# Side-chain replacements in a minibinder against a Dyella phosphatase

The target, a low molecular weight phosphotyrosine protein phosphatase from Dyella: MIRSVLFVCVGNLCRSPMAACMARHAMPWLHIDSAGLRAPPAQPAHPLAISAMDDWGVDLSAHRTKRLTRELASRHDLILTMDEMLRELIHQQHPSLRGRVQLMESAPIADPYGQPRTAFDACRRQLAGAVEAWTARLASLTAPPAGAAR

The starting 67-residue minibinder: QTIEERLEELEDYFYDLFYYYYYELNQLYRAGGDSEEARRRRREIIRKMAALLREYERRRAAILASQ

Computed backbone of the complex, before any changes:
Amino acid sequence: MIRSVLFVCVGNLCRSPMAACMARHAMPWLHIDSAGLRAPPAQPAHPLAISAMDDWGVDLSAHRTKRLTRELASRHDLILTMDEMLRELIHQQHPSLRGRVQLMESAPIADPYGQPRTAFDACRRQLAGAVEAWTARLASLTAPPAGAAR
Amino acid sequence: QTIEERLEELEDYFYDLFYYYYYELNQLYRAGGDSEEARRRRREIIRKMAALLREYERRRAAILASQ
């Protein structure tokens, strides 16, 4: 039973905070969080990520970065990441997570950091599609939303 | 030297190394190829980056424990 999902990218500044924010909106009954393999401590999301999400109607301004730790990962049933390269890095850093780490989608979700706003818009659209697909997949695999004794 | 200054120096040192390897790994993945040499090269860089992440965490923990 999947009750929690952790989104992981490198910096926790762009891709994973946008994905987590979208996923919380789509699946409010799940515990959703995000982290980065090499995230600075407690920084806001990238300004262009915040702007791209504002245009989509979702407020990302409360996001604060954090690193992927063994403790954080252990509290999540499923870890979603942006490409095969990141999946392999997570496996090397945290070997006990093998089997929990899946890709957001088969096509890599490129890091928009350092790129113009249009790259953040494209990233947002790609992430939205991937979250939509995962929402459908998880809904078919999980119990209905409820306060069950779980 | 303050804890904050030590943490900032740690971030600067590891920032350049990590993103140097990450950029190179991205280029290798974009180039593709299924030869044993290409796969070995990608795995080698991944191992180096994973080692950098572990070393970063170890040094950060040591700095925080010193307060």
């Amino acid at each position: 039973m999947i009750r929690s999902v952790l989104f992981v990218c490198v910096g926790n500044l762009c891709r994973s905070p946008m994905a987590a924010c979208m996923a919380r909106h789509a699946m409010p009954w799940l515990h959703i969080d995000s982290a980065g393999l090499r995230a600075p401590p407690a920084q806001p999301a990238h300004p262009l990520a915040i702007s791209a999400m504002d245009d989509w109607g979702v407020d990302l301004s409360a996001h604060r970065t954090k690193r992927l730790t063994r403790e954080l990962a252990s509290r999540h049933d499923l870890i979603l990441t942006m490409d095969e390269m990141l999946r392999e890095l997570i496996h090397q850093q945290h070997p006990s997570l093998r089997g929990r780490v899946q890709l957001m989608e088969s096509a890599p979700i490129a890091d928009p950091y350092g790129q113009p706003r249009t790259a953040f818009d494209a990233c947002r659209r790609q992430l939205a599609g991937a979250v939509e697909a995962w929402t459908a997949r998880l809904a078919s695999l999980t119990a209905p939303p409820a306060g069950a004794a779980r | 030297q303050t804890i904050e200054e030590r943490l900032e120096e740690l971030e600067d040192y590891f920032y350049d190394l990590f993103y140097y390897y990450y950029y190179e790994l991205n280029q290798l993945y974009r180039a593709g190829g299924d030869s044993e040499e290409a796969r070995r090269r990608r795995r080698e860089i991944i191992r180096k980056m994973a080692a950098l992440l572990r070393e970063y965490e170890r040094r950060r923990a040591a700095i925080l424990a010193s307060q």

The site on the target comprised loop residues Val10, Leu37 to Pro41, Arg67 to Thr69, Glu84 and His94, plus helical Arg70, Met85, Glu88, Leu89, Gln92 and Gln93. Nothing was measured: all structures and outcomes came from a computational model. Each design was built on, and compared with, the best so far, called the baseline. Replacements always refer to the binder.

## Design 1: Y22W, Y29F, R54H

Tyr22 and Tyr29 in helix 2 and Arg54 in helix 3 had no assignable contacts, because the starting binder lacked a reliable pose. The design was predicted to bind worse. Its placement stayed uncertain, leaving no structural explanation.

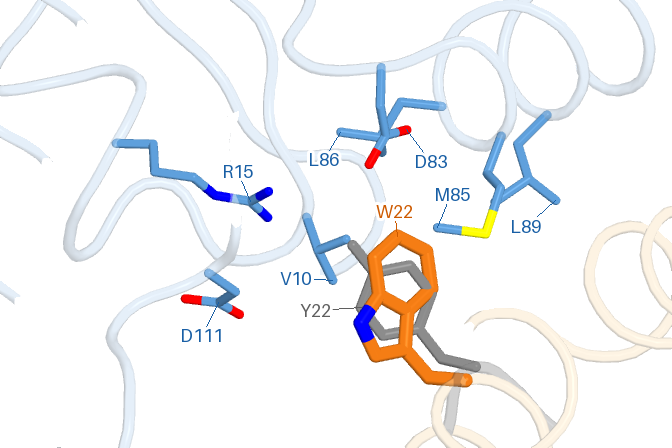
Y22W near target Val10, Met85 and Leu89, with the old side chain gray, the new one orange and target residues blue. Only one of the repeated predictions is pictured each time, with dashes for its possible hydrogen bonds; the text counts only contacts that most of the models share.

## Design 2: E11Q, L53F, R60L

These replacements removed charges from helices 1 and 3 and enlarged Leu53, again without known contacts. Together they were predicted to diminish binding. No dependable pose emerged to show why.

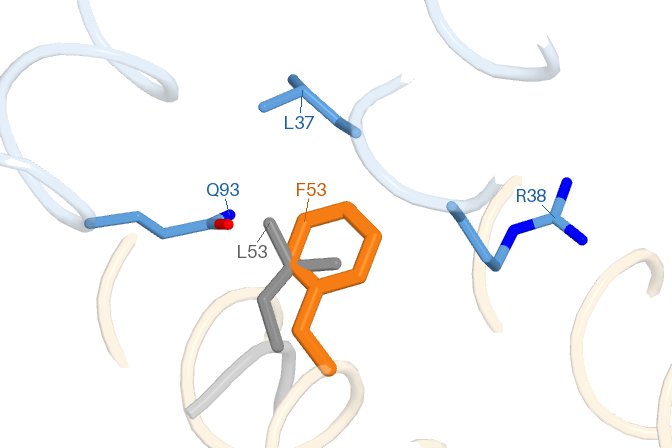
L53F near target Leu37, Arg38 and Gln93.

## Design 3: R54D

Arg54 of the still unplaced starting binder became a short, acidic aspartate. This was predicted to boost binding and became the baseline. The binder now had a credible pose, with Asp54 hydrogen-bonded to target Gln93. Reversing the charge probably suited this arginine-rich surface.

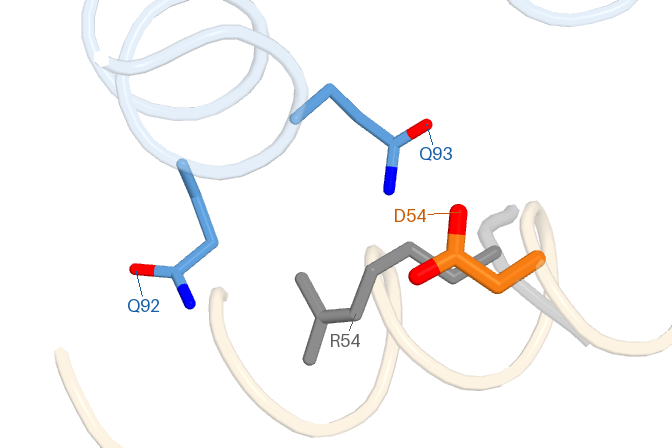
R54D beside target Gln92 and Gln93.

## Design 4: N26S, Y56F, R60E

Asn26 rested on target Met85, Tyr56 had no consistent partner, and Arg60 lay against target Pro41. The combination was predicted to bind better and was kept. Ser26 stayed on Met85, Phe56 packed against target Arg67, and Glu60 took over a salt bridge to that arginine from binder Glu57. Complementary charge plausibly helped, though the three effects were not separated here.

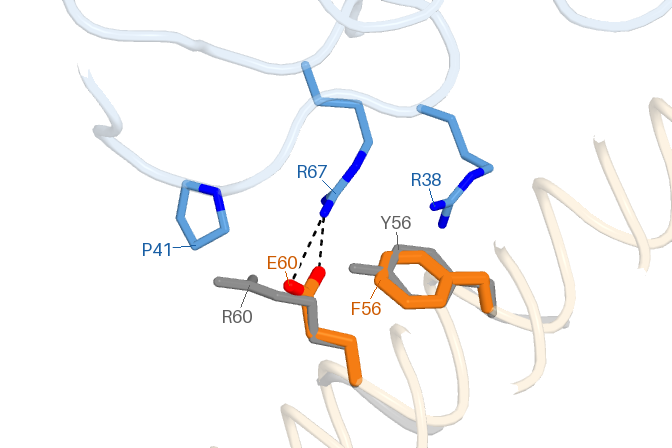
R60E and Y56F with target Arg38, Pro41 and Arg67.

## Design 5: F14Y, Y22L, R42K

Phe14, in a loop, grazed target Arg38; Tyr22 packed against target Val10 and Met85; Arg42 in helix 3 made no lasting contact. Predicted to boost binding, all three replacements joined the baseline. Leu22 retained only Met85, the other two positions gained nothing, and binder Asp54 lost its hydrogen bond, so the contacts did not explain the improvement.

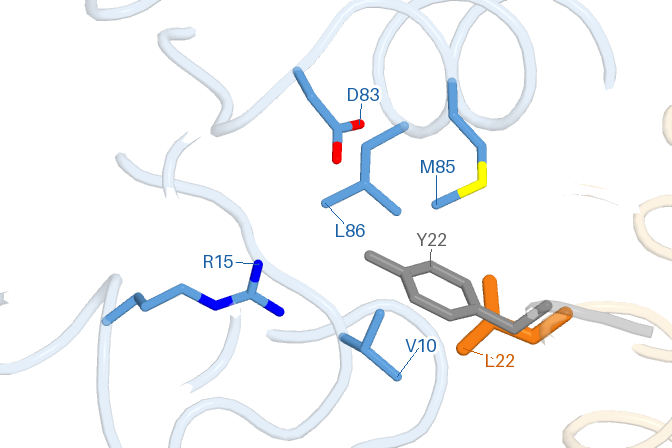
Y22L near target Val10 and Met85.

## Design 6: I3V, E11R, L64K

Of the three residues replaced, only Glu11 engaged the target, through a salt bridge to Arg38. The design was predicted to bind far worse. Arg11 lay against target Pro41 instead, and binder Leu53 lost its packing on Arg38. Positions 3 and 64 remained unengaged, making the charge reversal the likeliest, though unproven, cause.

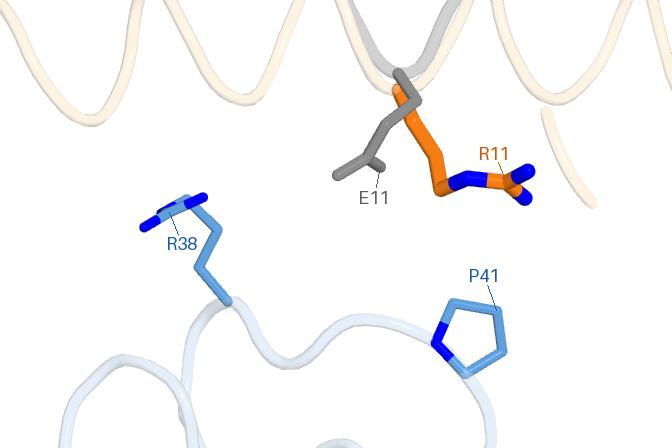
E11R with target Arg38 and Pro41.

## Design 7: E57L

Glu57 in helix 3 only brushed target Arg67, Leu68 and Gln93. Leucine there was predicted to diminish binding sharply. It found no steady partner, and binder Arg47 came away from target Gln92. The acid may have supplied electrostatic attraction even without a persistent salt bridge.

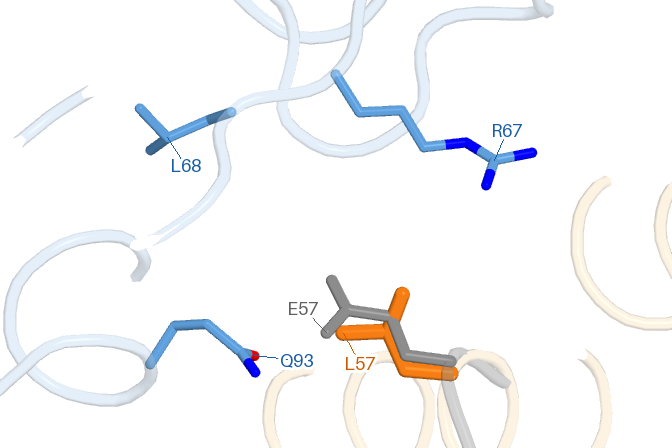
E57L near target Arg67, Leu68 and Gln93.

## Design 8: E60Q

Glu60, salt-bridged to target Arg67, became its neutral amide counterpart. The result was predicted to bind worse. Gln60 held no contact, and gains elsewhere (a backbone hydrogen bond from binder Glu11 to target Arg38, and binder Phe18 against target Leu89) did not compensate. With size nearly unchanged, the missing charge was the probable reason.

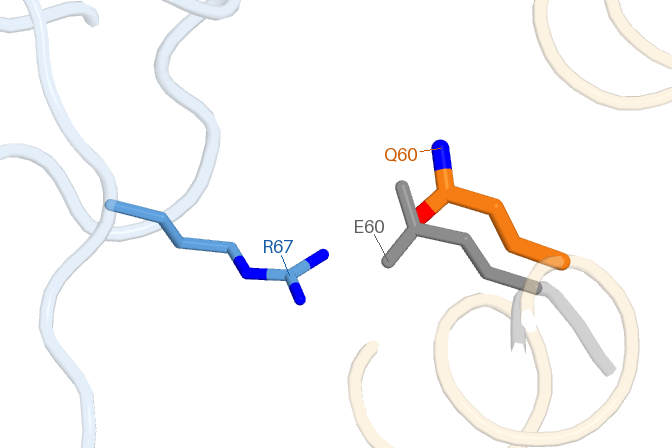
E60Q beside target Arg67.

## Design 9: E11D

Glu11, paired with target Arg38, was shortened by one methylene. This was predicted to boost binding, and Asp11 was carried forward. It kept the salt bridge and added a backbone hydrogen bond to Arg38, while binder Asp54 regained target Gln93. The shorter acid may have let helix 1 sit closer to the target loop.

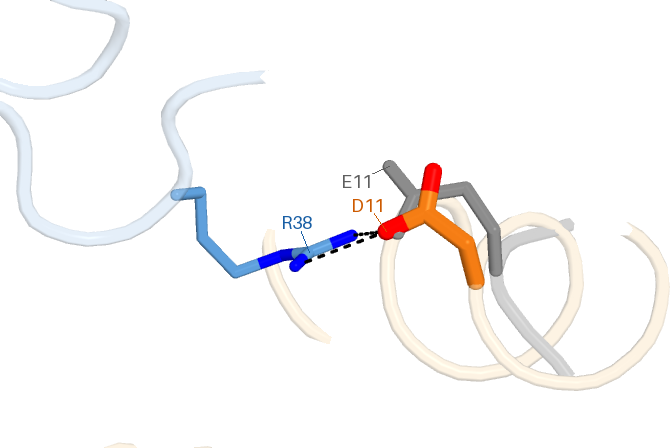
E11D beside target Arg38.

## Design 10: F18I, Y29I, L53F

Phe18 in helix 2 packed against target Val10 and Arg38, Tyr29 against Glu84 and Met85, and Leu53 against Leu37, Arg38 and Gln93. The triple replacement was predicted to bind much worse, and the pose became unreliable. Losing two aromatic rings while adding bulk at position 53 probably spoiled the fit, but no single replacement could be blamed.

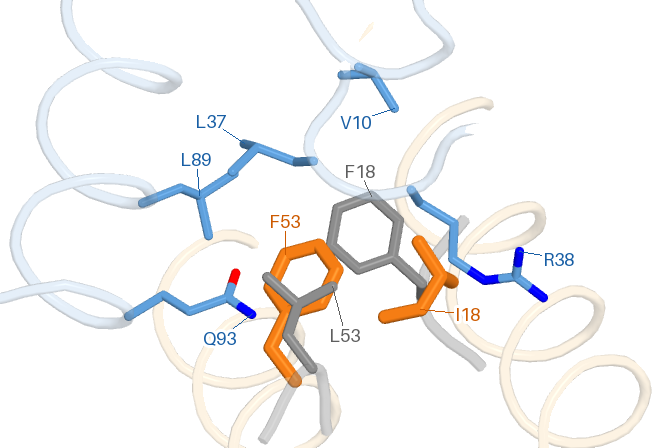
L53F and F18I near target Val10, Leu37, Arg38, Leu89 and Gln93.

## Design 11: Y14K

Tyr14 made only glancing contact with target Arg38. With lysine there, the design was predicted to bind better and became the baseline. Lys14 was equally peripheral, but binder Leu7 now reached target Pro41 and Asp11 reached Pro40 and Pro41, while Phe18 left target Val10. The benefit was perhaps indirect, through a repositioned helix 1.

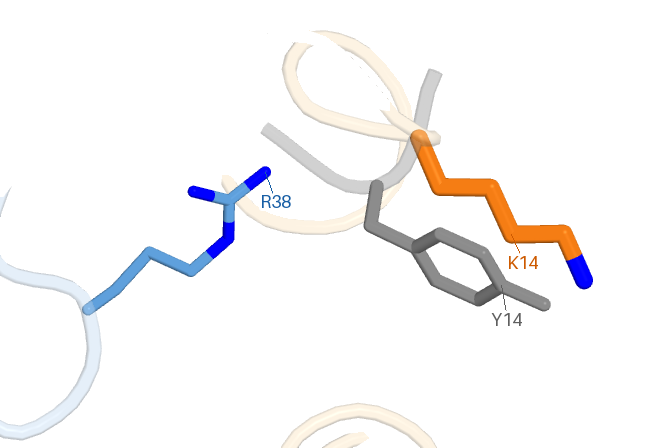
Y14K near target Arg38.

## Design 12: K48I

Lys48 in helix 3 had no regular contact with the target. Its replacement was predicted to leave binding essentially unchanged and was not kept. Ile48 also stayed clear of the target, presumably leaving its hydrophobic side chain nothing to bind.

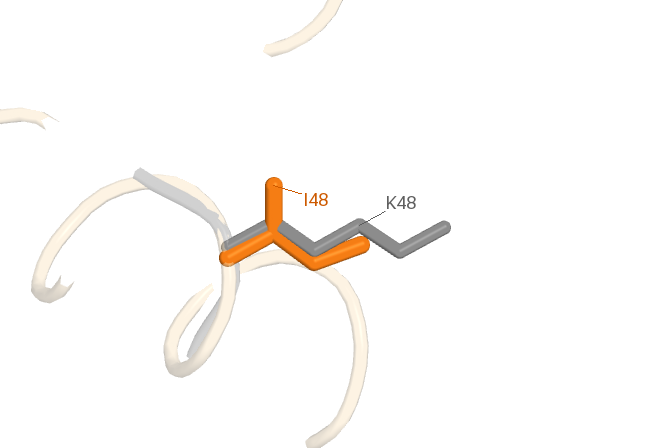
K48I, with no target residue near enough to draw.

## Design 13: L7M

Leu7 in helix 1 packed against target Pro41. Methionine was predicted to diminish binding. It lost that contact and merely skimmed target Arg67, suggesting that branched leucine fitted the proline ring better than a longer, flexible chain.

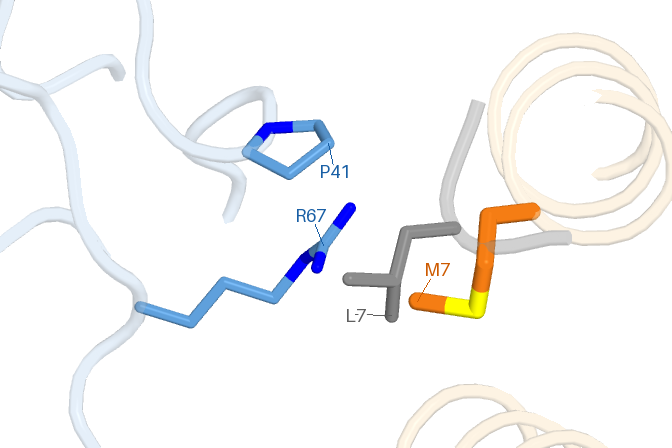
L7M with target Pro41 and Arg67.

## Design 14: D12N, R47P, E57Q

Asp12 and Arg47 lightly touched target Arg38 and Gln92, respectively. Glu57 by now packed against target Thr69 and held Arg70 through a salt bridge and a hydrogen bond to its backbone. The design was predicted to bind worse.

Asn12 and Pro47 stayed marginal, while Gln57 switched to packing on target Arg67 and hydrogen-bonding to Gln93. Binder Leu25 gained target Leu89, but Asp11 lost its salt bridge, Ile46 left target Glu88, and Leu53 left Leu89. Removing two acids and putting proline into a helix could each have contributed.

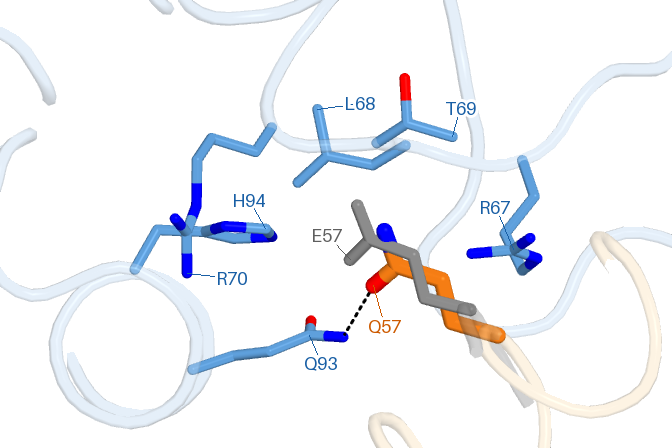
E57Q among target Arg67, Thr69, Arg70 and Gln93.

## Design 15: E8F, D11E, L22V

Glu8 grazed target Pro41, Asp11 engaged Arg38, Pro40 and Pro41, and Leu22 now contacted both Val10 and Met85. These replacements were predicted to diminish binding greatly, and no trustworthy pose remained. Glu11 had supported a pose earlier, so the bulky Phe8 or the shorter, less helix-friendly Val22 may have shared responsibility.

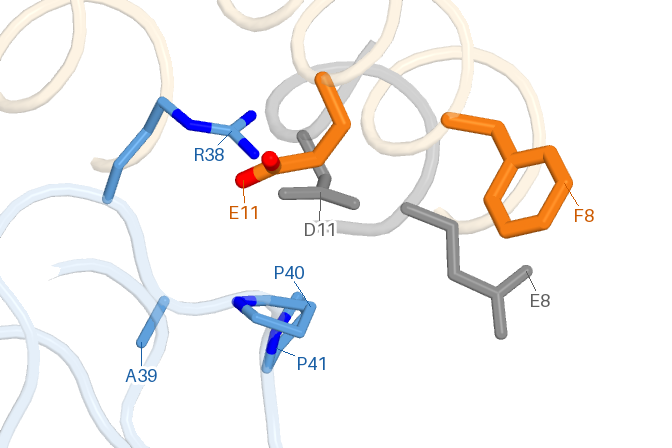
D11E and E8F near target Arg38 to Pro41.

## Design 16: I46K

Ile46 in helix 3 packed against target Glu88, Leu89 and Gln92. With lysine, the binder was predicted to bind far worse and could no longer be placed reliably. Although lysine might have paired with Glu88, the position apparently needed hydrophobic packing more.

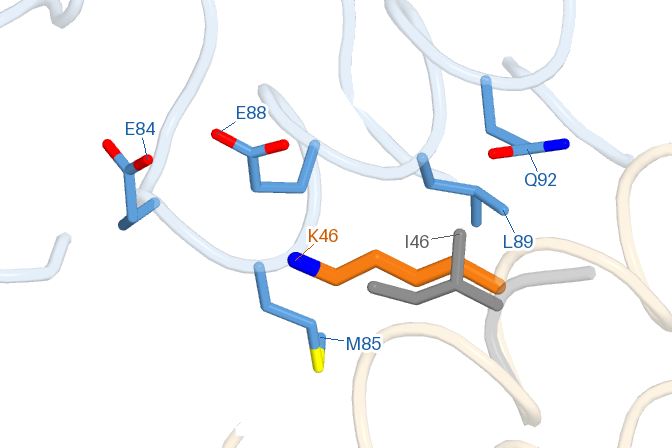
I46K overlaid on the earlier pose, with target Glu88, Leu89 and Gln92.

## The final binder and what the target wants

Design 11 was the best overall: QTIEERLEELDDYKYDLFYYYLYELSQLYRAGGDSEEARRRKREIIRKMAALLDEFERREAAILASQ

It carried E11D, F14K, Y22L, N26S, R42K, R54D, Y56F and R60E, had a confidently modelled interface, and was predicted to bind far better than the start.

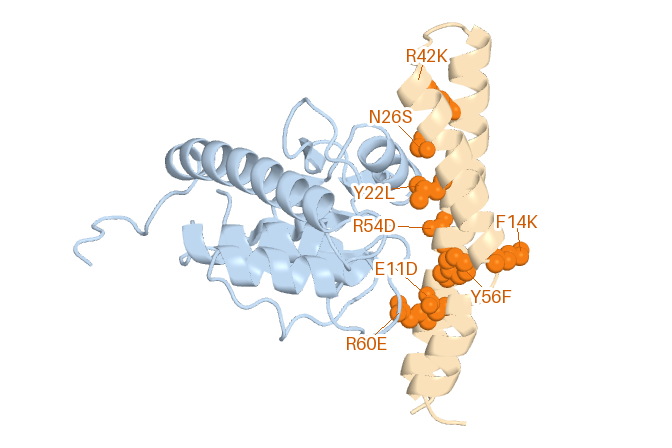
The final complex, with the target pale blue, the binder pale orange and side chains differing from the start as orange spheres.

The predictions favored acids facing the target's arginines: binder Asp11 at Arg38, Asp54 and Glu57 at Arg70, and Glu60 at Arg67. Single replacements supported all four, with aspartate preferred over glutamate at position 11.

They also favored well-fitted hydrophobic packing, most clearly binder Leu7 on target Pro41 and Ile46 on Glu88, Leu89 and Gln92. Binder Leu22, Leu25 and Tyr29 covered target Met85, Met49 and Leu53 met Leu89, and Phe18 and Phe56 lay against Arg38, although none of these was tested alone.

The changes to avoid, according to the predictions, were neutralizing or reversing those acids, putting lysine at position 46, and reshaping several packing residues at once. Positive charge was tolerated at peripheral position 14, while added hydrophobicity at the non-contacting position 48 brought no predicted gain.